Substitutions in a nanobody designed against a Sphingomonas S4 domain protein

The target is an RNA-binding S4 domain-containing protein from Sphingomonas: MADTTLRLDQFLCFARFARTRSIAQALIGEGHIRLDGRAIHKSSAQVKVGSVLGLPVGGQVRVVRVEAIPDRRGPAPEAQACYRDLV

The starting nanobody, numbered sequentially along its chain rather than by an antibody scheme: QVQLQESGGGLVQAGGSLRLSCTASGRTPGILLMGWFRQAPGKDREFVAAINRSGTTTDNAGSVKGRFTISRDNAKNTVYLQMNSLKPEDTAVYYCAAIAKLSESSPEVEFYWGQGTQVTVSS

Backbone model:
């Protein structure tokens, strides 16, 4: 059975790390995002519960672990429940 | 820029315990987080546990909560993973990871990895 996953660009948008999918795609294309330690250039990379993301967002370093896969871009509390900041 | 050396793996019976150690050297002031991932044969590498620089925040994967405890000794730049109540499904190569800033002025991080230590849990 496959685990529930979401494209990285959708995750960044739904979890409110990027305002739009286009912005998420641009961020991914810069090559500075790490997914479980790997540099990721493909917006279609799959994110699952337990994934660890290194995110250089807003001029700050974020390292987050995915707690849940969001199904929409909801209010900020809903988005924040989908991950845990590790730093 | 950061080197990691793991130790403590081995063969253990189900229900047993092991303690893994990982010592960081090199550009250690840039390290924000240290932790452990594991990779079983034929599976992707998965998160196990992490601890922040100050030791005030720890996090464990759901599959190991209540059984594994991460801790650190900052004087030695060493993190420990105490693994209790081990199960055959815990069998994997365990990798130490350090997540560090690339530079003081960059919001970018890099992951540094140890060589891996084998943990085998027999039934």
């Amino acid at each position: 059975m496959a685990d529930t996953t979401l494209r990285l660009d959708q995750f960044l948008c739904f979890a409110r790390f990027a305002r739009t999918r286009s912005i998420a795609q641009a961020l991914i294309g810069e090559g500075h995002i790490r997914l479980d330690g790997r540099a990721i250039h493909k917006s279609s990379a799959q994110v699952k519960v337990g994934s660890v993301l290194g995110l250089p967002v807003g001029g700050q370093v974020r390292v987050v672990r995915v707690e849940a896969i969001p199904d929409r871009r909801g209010p900020a509390p809903e988005a924040q429940a989908c991950y845990r900041d590790l730093v | 820029q950061v080197q990691l050396q793991e130790s403590g793996g081995g063969l253990v019976q189900a229900g047993g315990s092991l303690r893994l150690s990982c010592t960081a050297s090199g550009r250690t002031p840039g390290i924000l987080l240290m932790g452990w991932f594991r990779q079983a044969p034929g599976k992707d590498r998965e998160f196990v546990a992490a601890i922040n620089r100050s030791g005030t925040t720890t996090d464990n994967a759901g599959s190991v909560k209540g059984r594994f405890t991460i801790s650190r000794d900052n004087a030695k730049n060493t993190v420990y993973l105490q693994m209790n109540s081990l199960k055959p499904e815990d069998t994997a190569v365990y990798y130490c990871a350090a997540i560090a800033k690339l530079s003081e002025s960059s919001p970018e991080v890099e992951f540094y990895w140890g060589q891996g230590t084998q943990v085998t849990v027999s039934s």

All structures and outcomes described here are computed predictions, and none has been tested by experiment.

1. The mutant L33M alters CDR1 of the binder, where Leu33 lies against Leu86 and Val87 at the target's C-terminus. The substitution is predicted to weaken binding. Methionine keeps these partners, but elsewhere the binder's Phe37 loses touch with target Asp36, and its Val109 with target Gly54. A longer, more flexible side chain may fit this hydrophobic spot less neatly and shift the rest of the interface a little. The starting design remains the current lead.

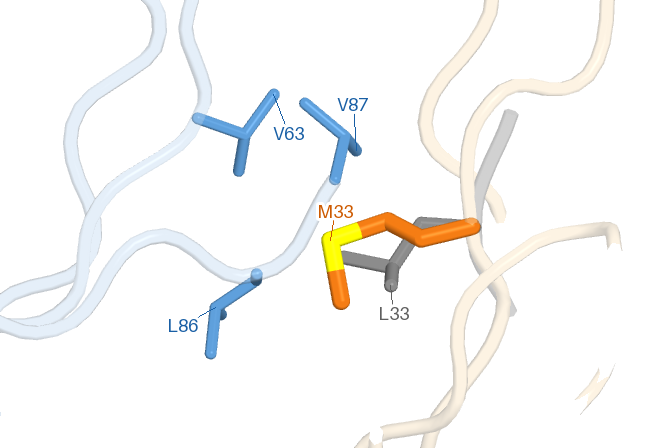
L33M beside target Val63, Leu86 and Val87, with the old side chain in gray, the new one in orange and the target's residues in blue. The close-ups each come from a single predicted structure, whose polar contacts are dashed; the description keeps to bonds found in a majority of the models.

2. In CDR2, D59Y replaces an aspartate that forms salt bridges with the target's Arg65 and Arg84, rests against those residues and Leu86, and sits near the like charge of Glu67. Predicted affinity decreases, and the mutant is set aside. Tyrosine still touches Arg84 and Leu86 and makes a hydrogen bond to the Leu86 backbone, while the binder's Leu33 gains contact with target Val63. The salt bridges are gone, however, and the new contacts probably cannot make up for a well-placed carboxylate between the arginines.

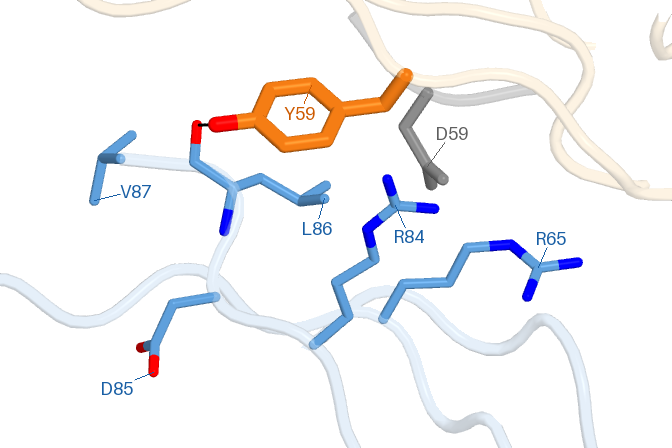
D59Y with target Arg65, Arg84, Asp85, Leu86 and Val87.

3. D59L puts leucine in place of the same binder aspartate, the ionic partner of target Arg65 and Arg84. This is expected to hurt binding, so Asp59 stays. Leucine preserves the close contacts with Arg65, Arg84 and Leu86 but cannot form salt bridges, and the binder's Phe111 also parts from target Val52. Leucine and aspartate branch at the same carbon, so the comparison suggests that filling the space is not enough. Any relief from the repulsion with target Glu67 seems to be outweighed by the lost attraction.

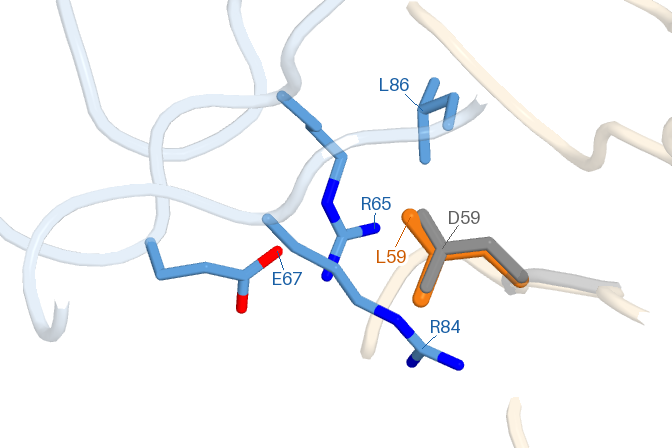
D59L among target Arg65, Glu67, Arg84 and Leu86.

4. With L33Y, an aromatic residue replaces the binder leucine that meets target Leu86 and Val87. The change is predicted to be severely damaging and is not kept. The mutant cannot be placed on the target with confidence, so there are no new contacts to interpret. A plausible explanation is that a rigid ring with a polar tip is too bulky for the room beside the target's hydrophobic tail.

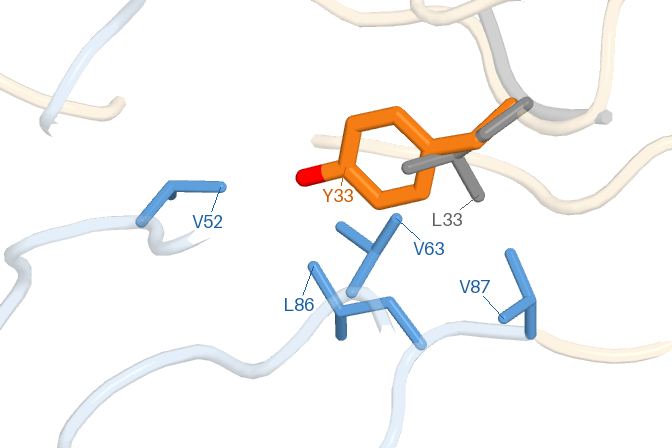
L33Y with target Val52, Val63, Leu86 and Val87.

5. The mutant E110L removes a CDR3 glutamate that makes a salt bridge with the target's Arg34. The substitution is predicted to be tolerated, with no clear gain, and the current lead is unchanged. Leucine only grazes Arg34, and the binder's Val109 loses its contact with target Gly54. The salt bridge appears to contribute little on balance, as is common when the attraction between charges barely repays the cost of drawing them away from water.

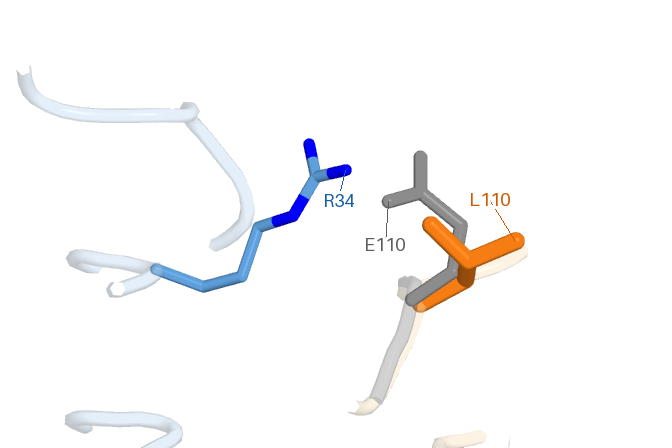
E110L next to target Arg34.

6. E110D shortens the same binder glutamate, the partner of target Arg34, by one methylene group. Computed binding goes down, and Glu110 is retained. Aspartate still forms the salt bridge, so the contacts do not explain the loss. The shorter side chain might need a less comfortable loop geometry to reach the arginine. In this case, conserving the charge fares worse in the predictions than removing it.

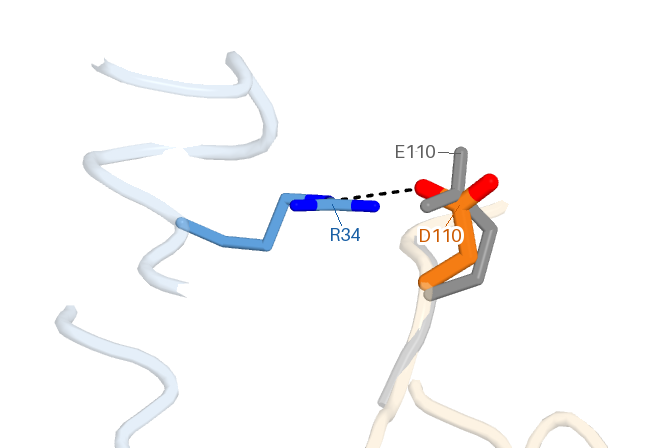
E110D next to target Arg34.

7. F111H changes a CDR3 phenylalanine whose ring covers target Arg34, Asp36, Gly37 and Val52. Predicted affinity decreases sharply, and the mutant is dropped. No reliable arrangement of the complex emerges. Histidine is also aromatic, but it is smaller and much more polar. The patch probably needs a nonpolar ring of the right size to lie across the valine, the exposed backbone at the glycine and the stems of the charged side chains.

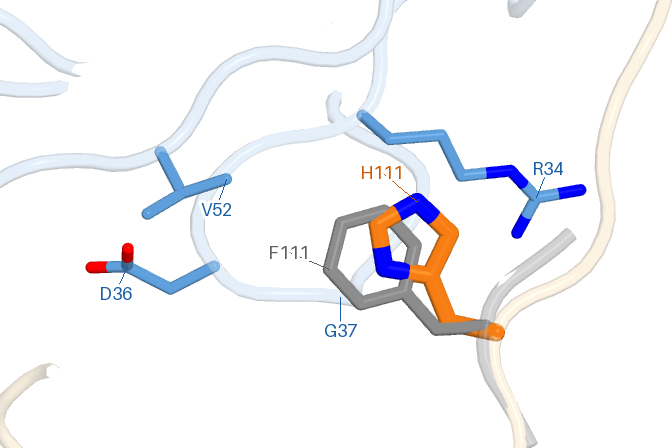
F111H with target Arg34, Asp36, Gly37 and Val52.

8. E108L replaces a CDR3 glutamate that leans on the target's His32 and forms a hydrogen bond with it. The substitution is predicted to be advantageous, and this mutant becomes the current lead. Leucine gives up the hydrogen bond, stays against His32 and reaches target Pro56. Elsewhere, the binder's Asn60 gains a backbone hydrogen bond with target Arg65, while binder Val109 and Phe111 lose contact with target Gly54 and Val52, respectively. The benefit may come from taking a charge out of a partly covered site, since a carboxylate is costly to strip of water.

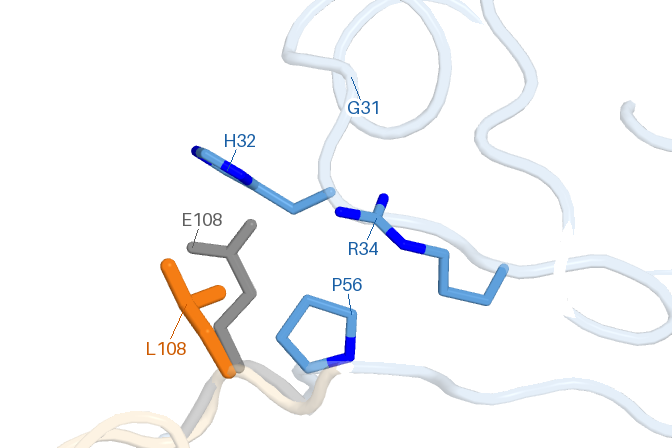
E108L with target Gly31, His32, Arg34 and Pro56.

9. D59L is now made in the design carrying Leu108, where binder Asp59 still pairs with target Arg65 and Arg84 and touches Leu86. It is predicted to weaken binding here too, and is not adopted. As before, leucine keeps the close contacts and forfeits the salt bridges. This time no other contact is lost, which strengthens the inference that the missing charge is responsible.

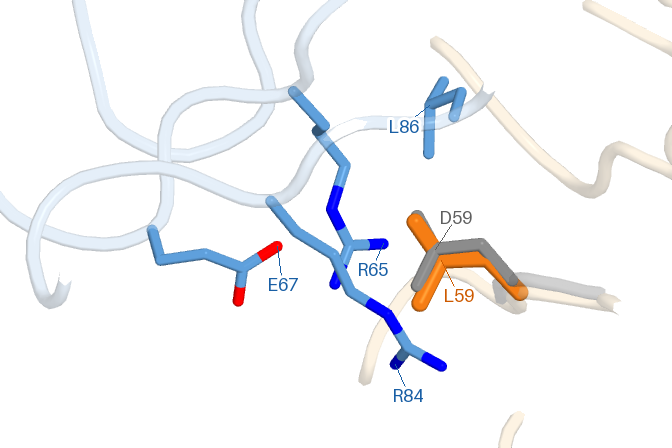
D59L in the Leu108 background, with target Arg65, Glu67, Arg84 and Leu86.

10. V109L enlarges a CDR3 valine that, in the current lead, rests against the target's Val61. The substitution is expected to hurt binding, and Val109 stays. Leucine holds on to Val61 and adds a contact with target Gly54, so the contacts alone give no reason for the decline. Compact, β-branched valine may sit better against the target's strands or help the loop keep its shape.

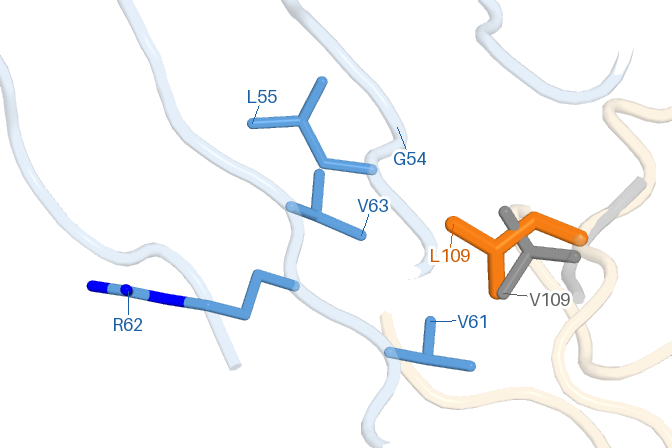
V109L with target Gly54, Leu55, Val61, Arg62 and Val63.

11. In CDR2, T57K replaces a threonine that only brushes target Asp85 and Leu86. Predicted affinity increases, and the mutant takes over as the current lead, carrying both Lys57 and Leu108. Lysine forms a hydrogen bond to the backbone of Asp85. Nearby, the contact with target Val87 passes from the binder's Leu33 to its Leu32. The long side chain probably reaches a carbonyl that threonine cannot, and its positive charge may suit a tail that bears both an aspartate and the terminal carboxylate.

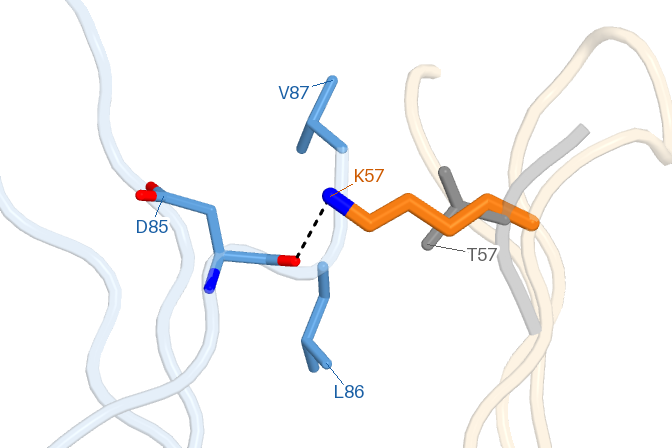
T57K beside target Asp85, Leu86 and Val87.

12. The mutant P29S changes a CDR1 proline that has no lasting contact with the target. Computed binding stays about level, and the current lead keeps its proline. Serine makes no persistent contact either. Proline restricts the backbone and can set the shape of a loop from outside the interface, but that rigidity seems to matter little here.

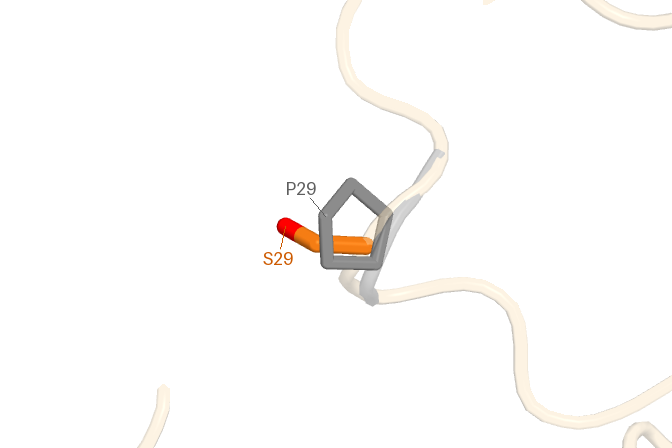
P29S, with no target residue close enough to be drawn.

13. L108Q puts a neutral amide in place of the binder leucine that touches target His32 and Pro56. The change is predicted to be tolerated without improving binding, so Leu108 is kept. Glutamine loses Pro56 but lies against His32 and forms a hydrogen bond with it, much as the original glutamate does. The binder's Phe111 also gains contact with target Asp36. Since glutamine roughly matches leucine, the earlier gain is more likely due to removing the negative charge than to adding hydrophobic surface.

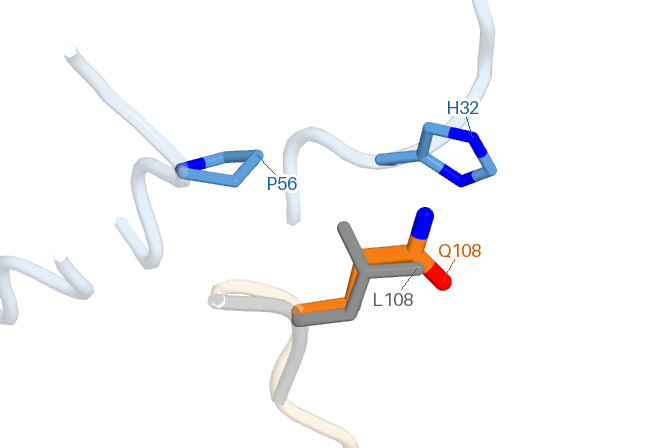
L108Q with target His32 and Pro56.

14. D59E lengthens the binder aspartate that, in the current lead, forms salt bridges with target Arg65 and Arg84 and lies against Arg84 and Leu86. Computed binding goes down, and Asp59 remains. Glutamate reproduces all these contacts, so they do not account for the difference. Its extra methylene may place the carboxylate less well or add flexibility that must be frozen on binding. Taken with the tyrosine and leucine mutants, this suggests that the site selects for both charge and length.

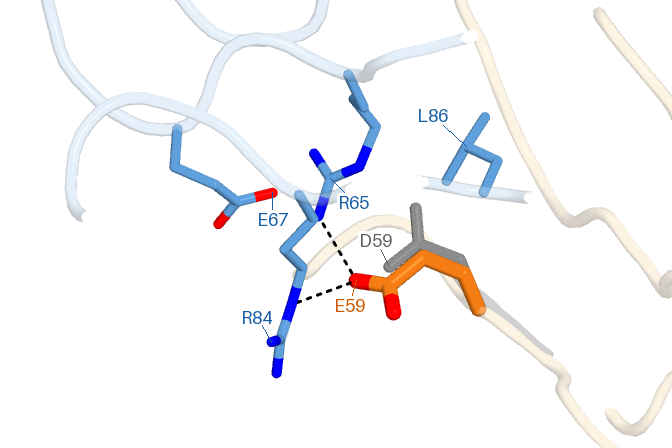
D59E among target Arg65, Glu67, Arg84 and Leu86.

15. L33V trims the CDR1 leucine, which at this stage touches target Val63 and Leu86. The substitution is predicted to strengthen binding, and it joins Lys57 and Leu108 in the current lead. Valine keeps Leu86, gives up Val63 and regains Val87, while the binder's Phe111 picks up contact with target Asp36. A smaller hydrophobic side chain probably lets the target's tail settle more closely against the binder. This agrees with the predicted losses for the longer methionine and the bulkier tyrosine, although both are modelled in the starting design.

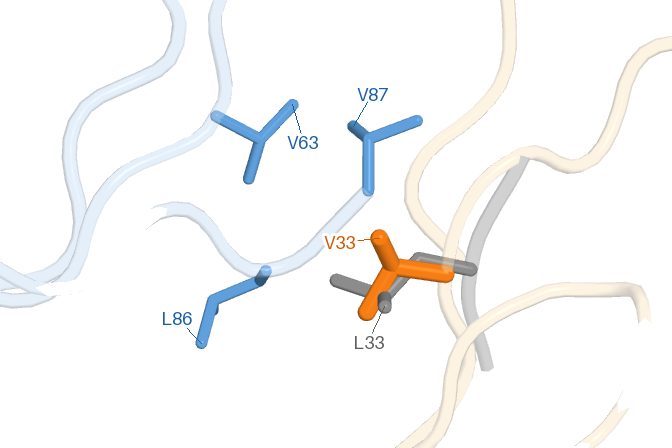
L33V beside target Val63, Leu86 and Val87.

16. F111W puts a larger ring system in place of the binder phenylalanine spanning target Arg34, Asp36, Gly37 and Val52. The change is predicted to be damaging and is not carried forward. Tryptophan covers the same residues, but the binder's Val109 no longer touches target Gly54. The extra bulk may nudge the neighboring part of CDR3 away from the target. With histidine faring much worse in its own comparison, the patch seems to suit the size and nonpolar character of phenylalanine.

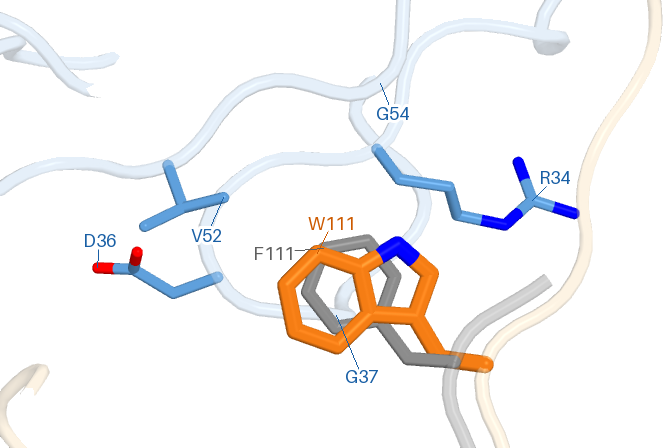
F111W with target Arg34, Asp36, Gly37, Val52 and Gly54.

17. In CDR2, R53K exchanges one basic residue for another at a position that makes no sustained contact with the target. Predicted affinity is essentially unchanged, and Arg53 is retained. Lysine likewise stays clear of the target, as might be expected when charge is conserved outside the contact surface.

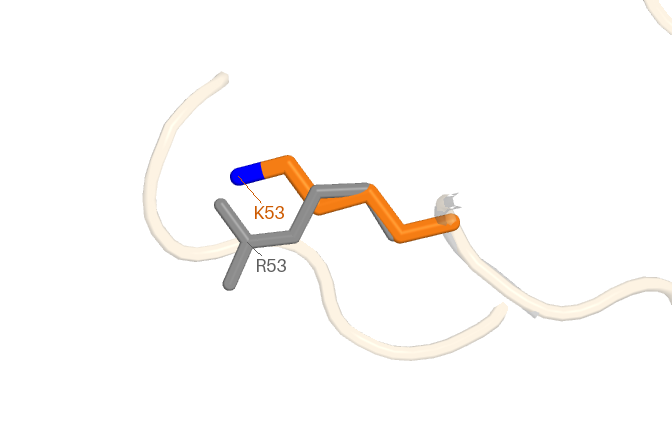
R53K, with no target residue near enough to be shown.

The best design overall is L33V+T57K+E108L. It is predicted to bind far better than the starting nanobody, and its interface is modelled with confidence.

Its sequence is: QVQLQESGGGLVQAGGSLRLSCTASGRTPGILVMGWFRQAPGKDREFVAAINRSGTKTDNAGSVKGRFTISRDNAKNTVYLQMNSLKPEDTAVYYCAAIAKLSESSPLVEFYWGQGTQVTVSS

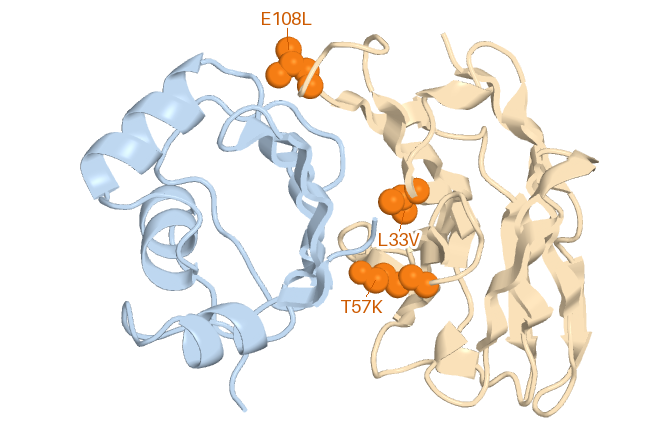
The whole final complex, with the target in pale blue, the binder in pale orange and the side chains that differ from the start as orange spheres.

Against this target, the predictions favor a binder that holds the C-terminal tail with CDR1 and CDR2. Position 33 is best served by a small hydrophobic residue, valine, against target Leu86 and Val87. Lysine at 57 reaches the backbone of target Asp85 and Val87 in the final model. Aspartate at 59 pairs with target Arg65 and Arg84, and outperforms every replacement tried.

In CDR3, the predictions favor phenylalanine at 111 over target Arg34, Asp36, Gly37 and Val52, and valine at 109 against target Gly54 and Val61. An uncharged residue, leucine or glutamine, suits position 108 beside target His32. Position 110 accepts glutamate or leucine near target Arg34, and the changes tried at 29 and 53 make little difference. The binder's Leu32, Phe37, Phe47, Ile99 and Pro107 supply further nonpolar contact, and its Asp44 pairs with target Lys48, but these residues are untested by substitution.

The predictions argue against extra bulk at binder positions 33, 109 and 111, histidine at 111, glutamate at 108 and aspartate at 110. They also argue against removing or extending the carboxylate at 59. Where this target meets a charged side chain, reach appears to matter as well as charge, and where it meets a nonpolar one, a close fit appears to matter more than added surface.